# Reviewing a nanobody against an Archaeoglobus ClpX-type ZB domain-containing protein

This site on an Archaeoglobus ClpX-type ZB domain-containing protein posed a problem of mixed chemistry. Its leucines, isoleucines and methionines lay among histidine, glutamine and threonine side chains, so a binder had to cover greasy surface without stranding polar groups.

Target sequence: MVKISEIDAKSMWDNTKQDLPAHQRILSEIVFSNAGSHKVCWICGNEKDIFLISSVMDNGKQMQAILCENCLMIQENTGLRVVESEKIE

Starting nanobody: QVQLVETGGGLVQAGGSLRLSCATSGFTVRGIPMGWYRQAPGKERELVASIVGRDITVYADSVKGRFTISRDNAKNTISLEMNSLKPDDTAVYYCNIVLLFKPNPSNWGQGTQVTVSS

The predicted pose of the binder on its target:
């Protein structure tokens, strides 16, 4: 487990966003704007049952993100390669 | 297991309209980021519309103002209403989940062909 206060989610996003497909980057920016925070699921904006995940991109680069449990399950079932996940408390 | 079935494609004259439907199973679409992708002959598959949460929608510039993505949580479906169709919209259309870190998911349905004649 990792505490939400220990996560610099803004820096994590800033370091990651240019590596994302443009459509996904635009979508996640809208999600963060609506939530007023980067400490939310990067895909749907849920702030409950969220996980800090590490994933490997097709180019071998390891990236981190925040996903809620539901989005994590769906992302894994449709091809996201997660090498580590930790619940955020 | 996630399964995706696209329907509603067909042949239509330029300026016409079509409504595509995507039946999903293996998960609930409510609150899940979903998108419509298309692939024209000789081109890579591209995301053209996405829906996240209740009211958040994002569109590629090429379809903005003409296409509308929607979700029906009761039927567990997503739809794409396409208006003012152009020959350049000719493609196979697919629905899928919007993936983090990848432009394309690995699990696809058969898609539905949309052909727009001039």
């Amino acid at each position: 487990m990792v505490k939400i206060s220990e996560i610099d989610a803004k820096s994590m996003w800033d370091n990651t966003k240019q590596d994302l497909p443009a459509h996904q980057r635009i979508l996640s920016e809208i999600v963060f704007s609506n939530a007023g925070s980067h400490k939310v699921c990067w895909i749907c904006g849920n702030e409950k049952d969220i996980f800090l995940i590490s994933s490997v991109m097709d180019n071998g680069k390891q990236m981190q993100a925040i996903l809620c449990e539901n989005c994590l399950m769906i992302q894994e079932n449709t091809g996201l390669r997660v090498v580590e996940s930790e619940k955020i408390e | 297991q996630v399964q995706l079935v696209e329907t509603g494609g067909g042949l239509v004259q330029a300026g016409g309209s079509l409504r595509l439907s995507c039946a999903t199973s293996g998960f609930t679409v409510r609150g899940i980021p979903m998108g419509w992708y298309r692939q024209a002959p000789g081109k890579e598959r591209e995301l053209v519309a996405s829906i996240v949460g209740r009211d958040i929608t994002v569109y590629a510039d090429s379809v903005k103002g003409r296409f509308t993505i929607s979700r029906d949580n009761a039927k567990n479906t997503i739809s794409l209403e396409m208006n003012s169709l152009k020959p350049d919209d000719t493609a196979v259309y697919y629905c899928n989940i919007v993936l983090l870190f990848k432009p394309n998911p690995s699990n696809w349905g058969q898609g539905t062909q949309v052909t727009v004649s001039s």

All structures and outcomes were computed, not measured in experiments. Numbering runs sequentially along each chain, and residues are the nanobody's unless labelled as the target's.

Initially, CDR1 lay against target I43 and I74, and CDR2 against target L27 and I30. CDR3 reached from the helix bearing target Q75 and T78 to the strands bearing target M57 and M63. Each step was compared with the baseline, the best design up to then.

## 1. F101→V/P105→N

Honestly, the F101→V/P105→N mutant looked like a step backward in the prediction. In CDR3, F101 had nestled among target L20, M57, M63 and their neighbours, while P105 grazed target T78. Valine may have been too short, but the mutant could not be placed reliably enough to tell.

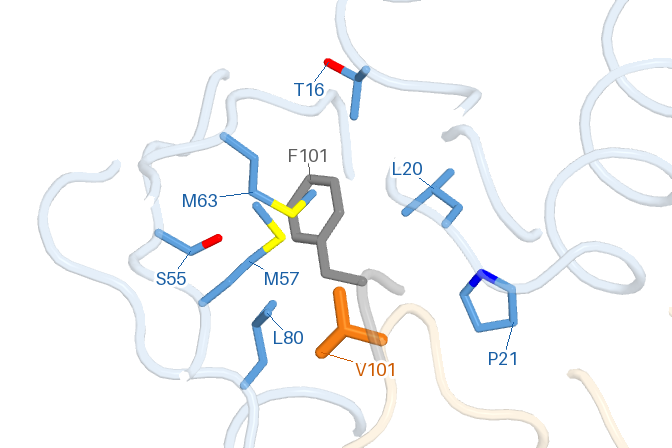
F101→V, with the old side chain gray, the new one orange, and target residues including L20, M57 and M63 blue. Throughout, dashed lines are the polar contacts of just the one model drawn; the text follows the consensus of the predictions, so the two can differ.

## 2. V52→S/F101→M

V52→S/F101→M was a predicted loss for binding. V52 in CDR2 had rested on target L27. Serine offered less nonpolar surface there, and methionine traded a rigid ring for a flexible chain. Either might have hurt, but again no trustworthy complex emerged, and the starting design stayed.

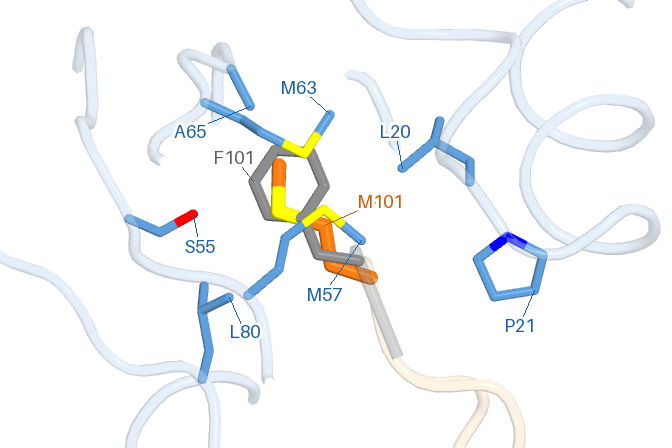
F101→M near target L20, M57, M63 and A65.

## 3. G35→D/S106→Y

G35→D/S106→Y probably improved binding, by a large computed margin. Where glycine had made no lasting contact, D35 in CDR1 leaned on target H23 and hydrogen-bonded to it. In CDR3, Y106 exchanged serine's hydrogen bonds to target T78 for packing. A carboxylate suits a histidine donor, though neither swap was tested alone. Both entered the baseline.

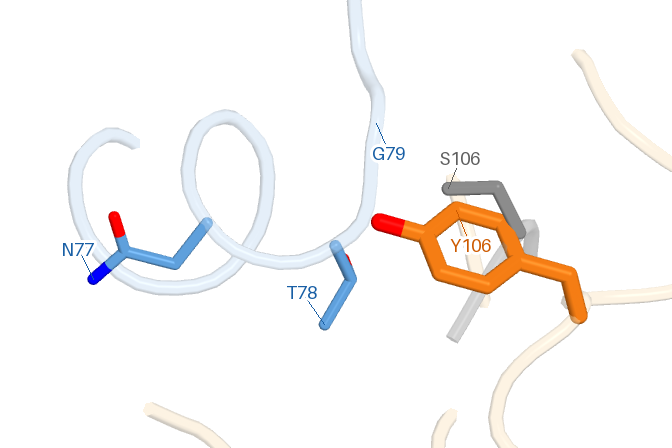
S106→Y beside target N77, T78 and G79.

## 4. G31→Y/D35→I

With G31→Y/D35→I, the modelled binder appeared to hold the target less tightly. Y31 in CDR1 settled against target C44, which glycine had only brushed. However, I35 could not hydrogen-bond to target H23, and framework L47 also left that histidine, plausibly outweighing the new packing.

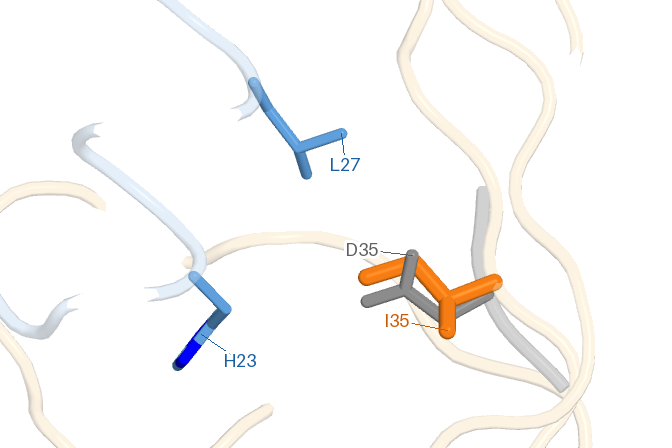
D35→I near target H23 and L27.

## 5. D35→S/K102→L

With D35→S/K102→L in place, predicted binding fell sharply. S35 lost target H23, and L102 in CDR3 gave up lysine's light touches on target P21, Q24 and G79. Serine can form hydrogen bonds but was perhaps too short here.

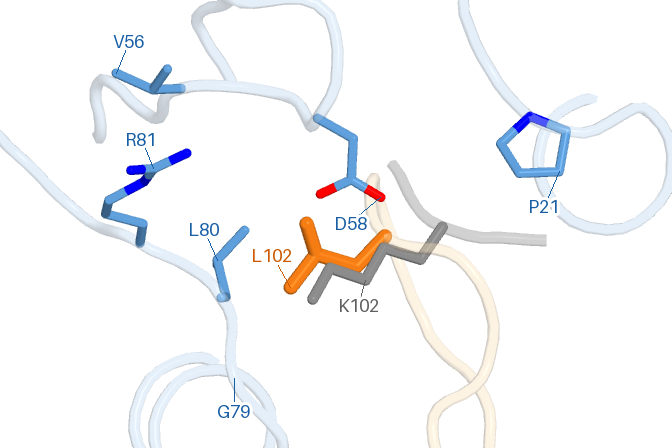
K102→L near target P21, D58 and G79.

## 6. L100→E/Y106→F

L100→E/Y106→F was expected to weaken the complex greatly. In CDR3, E100 kept the backbone hydrogen bond to target Q75 but left target L67 and L80 for target I43. F106 still covered target T78, so putting a charge in greasy surroundings seemed the likelier cost.

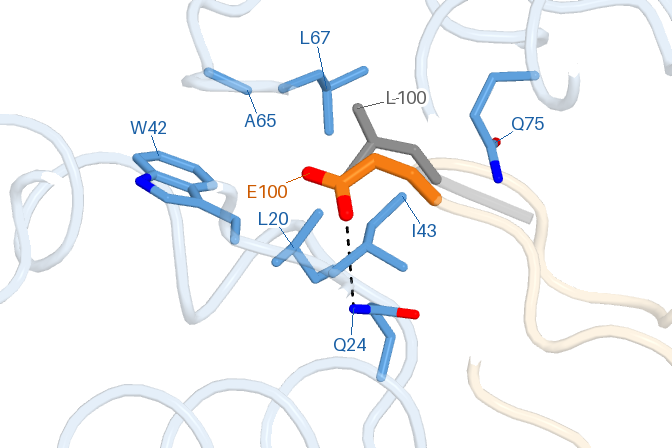
L100→E among target I43, L67 and Q75.

## 7. I32→T/N107→L

The I32→T/N107→L mutant looked like a setback in the calculations. T32 in CDR1 still met target I74, while L107 in CDR3 lost a faint contact with target T78. Threonine's hydroxyl may have suited its nonpolar partner poorly, though the contacts explained little.

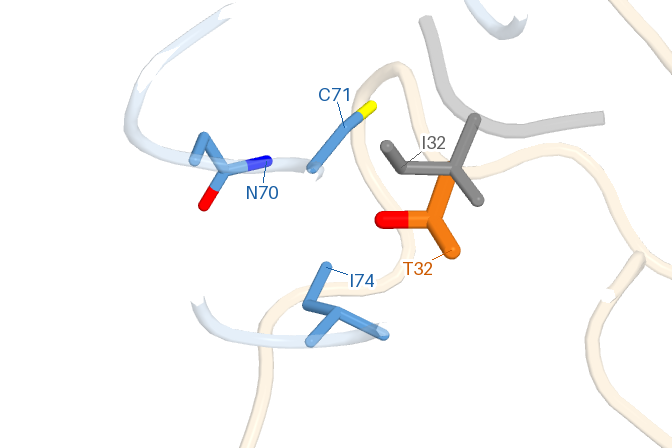
I32→T beside target N70, C71 and I74.

## 8. S50→D/L99→F

S50→D/L99→F was a heavy loss for predicted binding. D50 in CDR2 gained a hydrogen bond to target H23 while D35 lost its own, suggesting that two carboxylates competed for one partner. In CDR3, F99 kept leucine's packing against target T78 but not target Q75.

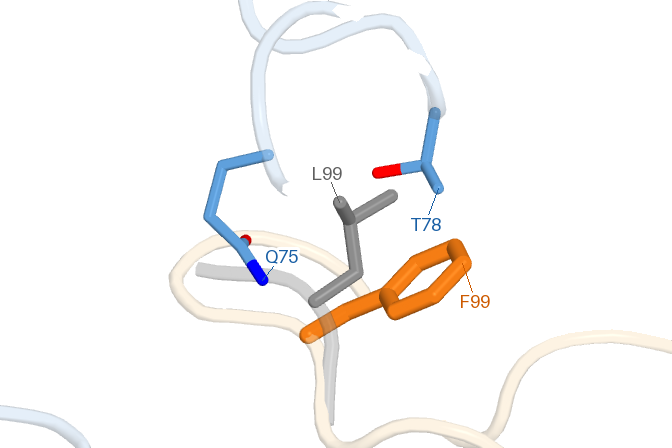
L99→F beside target Q75 and T78.

## 9. F27→M/N107→P

F27→M/N107→P probably impaired binding, as modelled. The F27 ring in CDR1 had lain against target I74, which methionine scarcely reached, and proline dropped a marginal contact with target T78. Poorer helix coverage or a constrained CDR3 backbone could have been responsible.

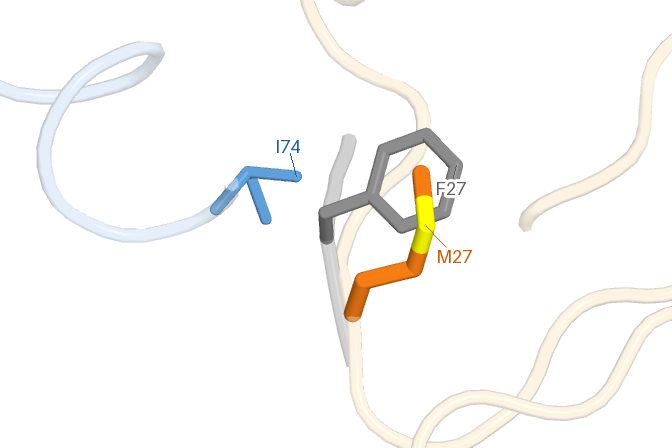
F27→M next to target I74.

## 10. D35→N/N107→A

With D35→N/N107→A, the nanobody was predicted to bind far less tightly. N35 still touched target H23 but made no hydrogen bond, although framework Y37 formed one. A107 had no lasting contact. Since asparagine nearly matches aspartate in shape, the result hinted that charge mattered.

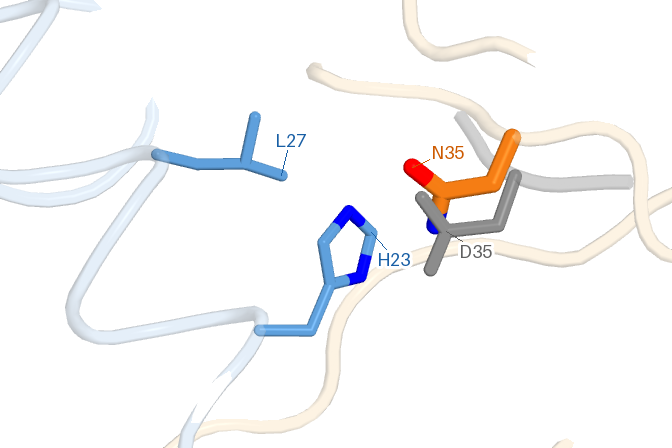
D35→N near target H23 and L27.

## 11. I32→A/V52→M

With I32→A/V52→M in place, computed binding fell. Alanine hardly reached target I74, while M52 kept target L27 and exchanged target I30 for target V31. Cutting position 32 back to a methyl group may have left a gap.

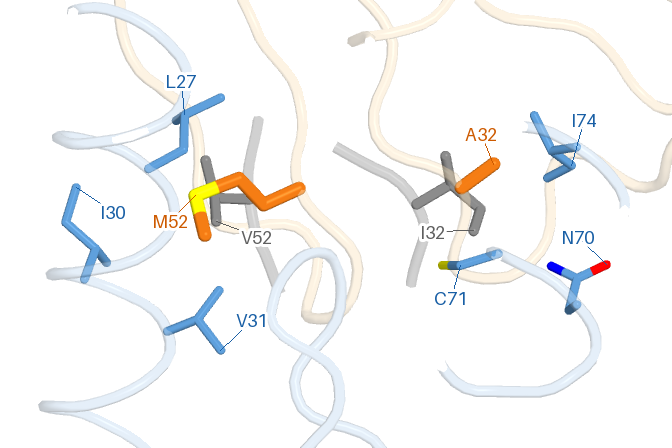
V52→M and I32→A with target L27, I30, V31 and I74.

## 12. G31→R/F101→L

G31→R/F101→L was expected to strengthen the complex greatly. R31 lay against target C44, which glycine had only skimmed. L101 kept target M57 and M63 and added target L80, while giving up target L20, S55 and A65 and a backbone hydrogen bond to target Q24. Leucine may have fitted better, or arginine may have added useful surface. Both were carried forward.

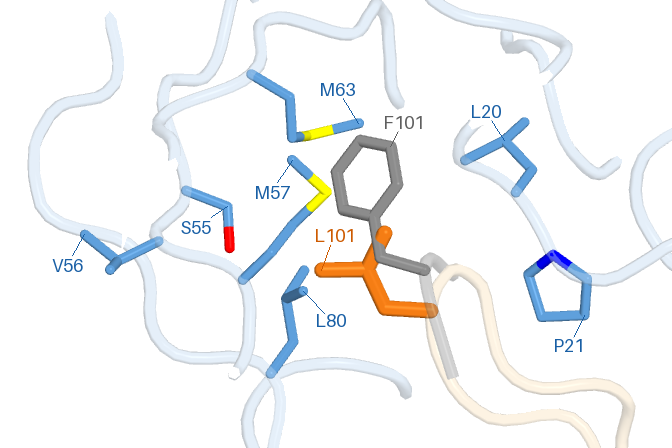
F101→L among target M57, M63 and L80.

## 13. F27→W/L100→V

Honestly, the modelled F27→W/L100→V mutant looked like a long step backward. The bulkier W27 met target N77 instead of target I74. V100 retained the backbone bond to target Q75 but lost target L20 and L80, and L101 slipped off target M57. Both edited positions seemed sensitive to size.

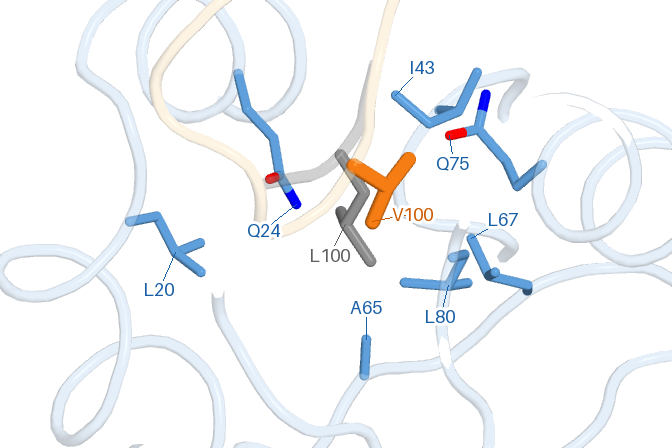
L100→V among target L20, I43, Q75 and L80.

## 14. G53→L/Y106→F

G53→L/Y106→F was a large predicted loss for binding. L53 in CDR2 found target V31 and N34, but F106 and framework V2 lost target T78, and R31 lost target C44. Bulk in place of glycine may have shifted the nanobody, though the missing tyrosine hydroxyl could also have mattered.

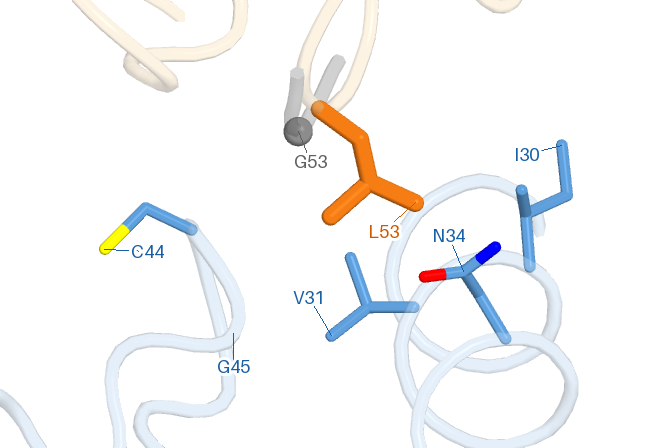
G53→L near target V31, N34 and C44.

## 15. F27→E/R30→K

F27→E/R30→K probably impaired binding, and severely so in the prediction. E27 abandoned target I74 and only grazed target M73 and N77, while K30 in CDR1 lost a faint touch on target N70. As with methionine and tryptophan, losing phenylalanine's packing offered a plausible explanation.

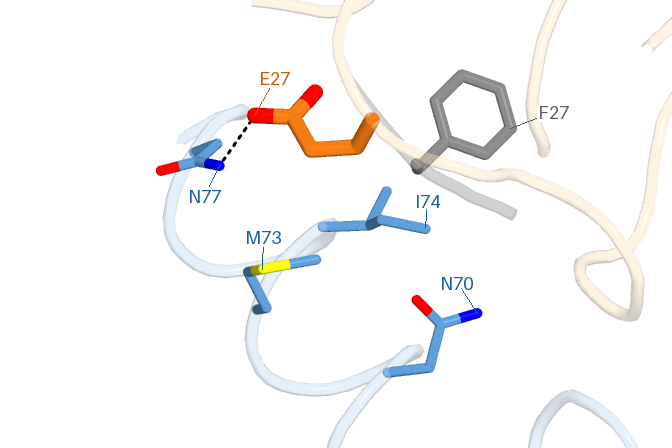
F27→E near target M73, I74 and N77.

## 16. T28→Y/D35→V

With T28→Y/D35→V, the modelled binder appeared to grip much less tightly. Two CDR1 hydrogen bonds vanished, one from the T28 backbone to target N70 and one from D35 to target H23. Both replacements made only glancing contact, apparently too little to compensate.

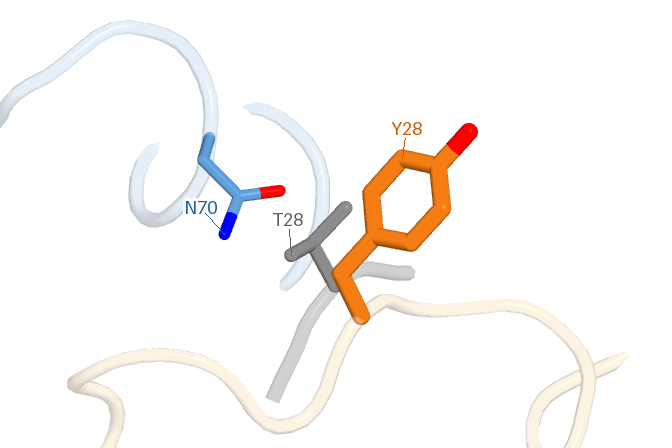
T28→Y beside target N70.

## 17. S50→Y/L99→H

With S50→Y/L99→H in place, predicted binding dropped steeply. Replacing light contacts, Y50 and H99 hydrogen-bonded to the backbones of target I43 and T78, respectively. Yet D35 lost its bond to target H23, as in step 8, suggesting that the new bonds were poor substitutes.

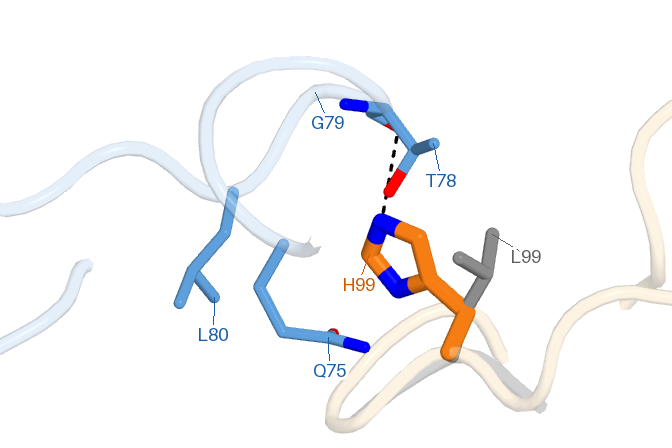
L99→H near target Q75, T78 and G79.

## 18. I32→V/R54→S

I32→V/R54→S was expected to strengthen the complex, and both swaps were kept. V32 preserved the packing against target I74, being larger than alanine and less polar than threonine. Neither arginine nor serine at CDR2 position 54 held onto the target, so the contacts left the gain unexplained.

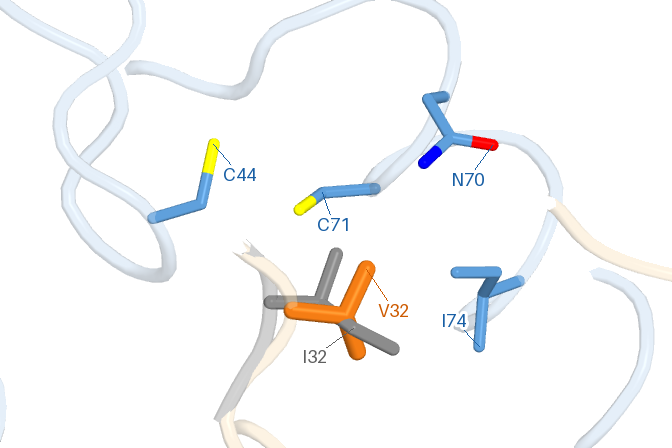
I32→V near target C44, N70, C71 and I74.

## The resulting design

The best design came from step 18 and carried G31→R/I32→V/D35 in place of glycine, together with R54→S/F101→L/S106→Y. It was predicted to bind far better than the start, with a confidently modelled interface.

Final sequence: QVQLVETGGGLVQAGGSLRLSCATSGFTVRRVPMDWYRQAPGKERELVASIVGSDITVYADSVKGRFTISRDNAKNTISLEMNSLKPDDTAVYYCNIVLLLKPNPYNWGQGTQVTVSS

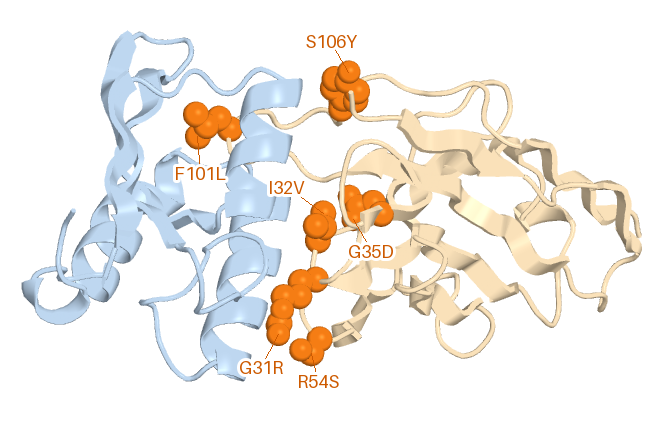
The final complex, with the target pale blue, the binder pale orange and side chains that differ from the start as orange spheres.

## What this target wants

The predictions favored a polar anchor amid well-fitted hydrophobic side chains, although paired swaps left individual contributions uncertain. The anchor was D35 against target H23. Every design that replaced it fared worse, as did those that enlarged S50 and lost the D35 bond.

In CDR1, they favored phenylalanine at 27 and a branched aliphatic residue at 32 against target I74, with R31 on target C44 and N46. In CDR3, they favored leucines at 100 and 101 for the patch of target I43, M57, M63 and L80, and tyrosine at 106 over target T78. The final model also had backbone hydrogen bonds from V98 and L100 to target Q75 and from T28 to target N70, plus a salt bridge from K102 to target D58.

The predictions argued against acidic residues at 27 or 100, valine at 100 or 101, bulk at 53, and new contacts bought at the anchor's expense.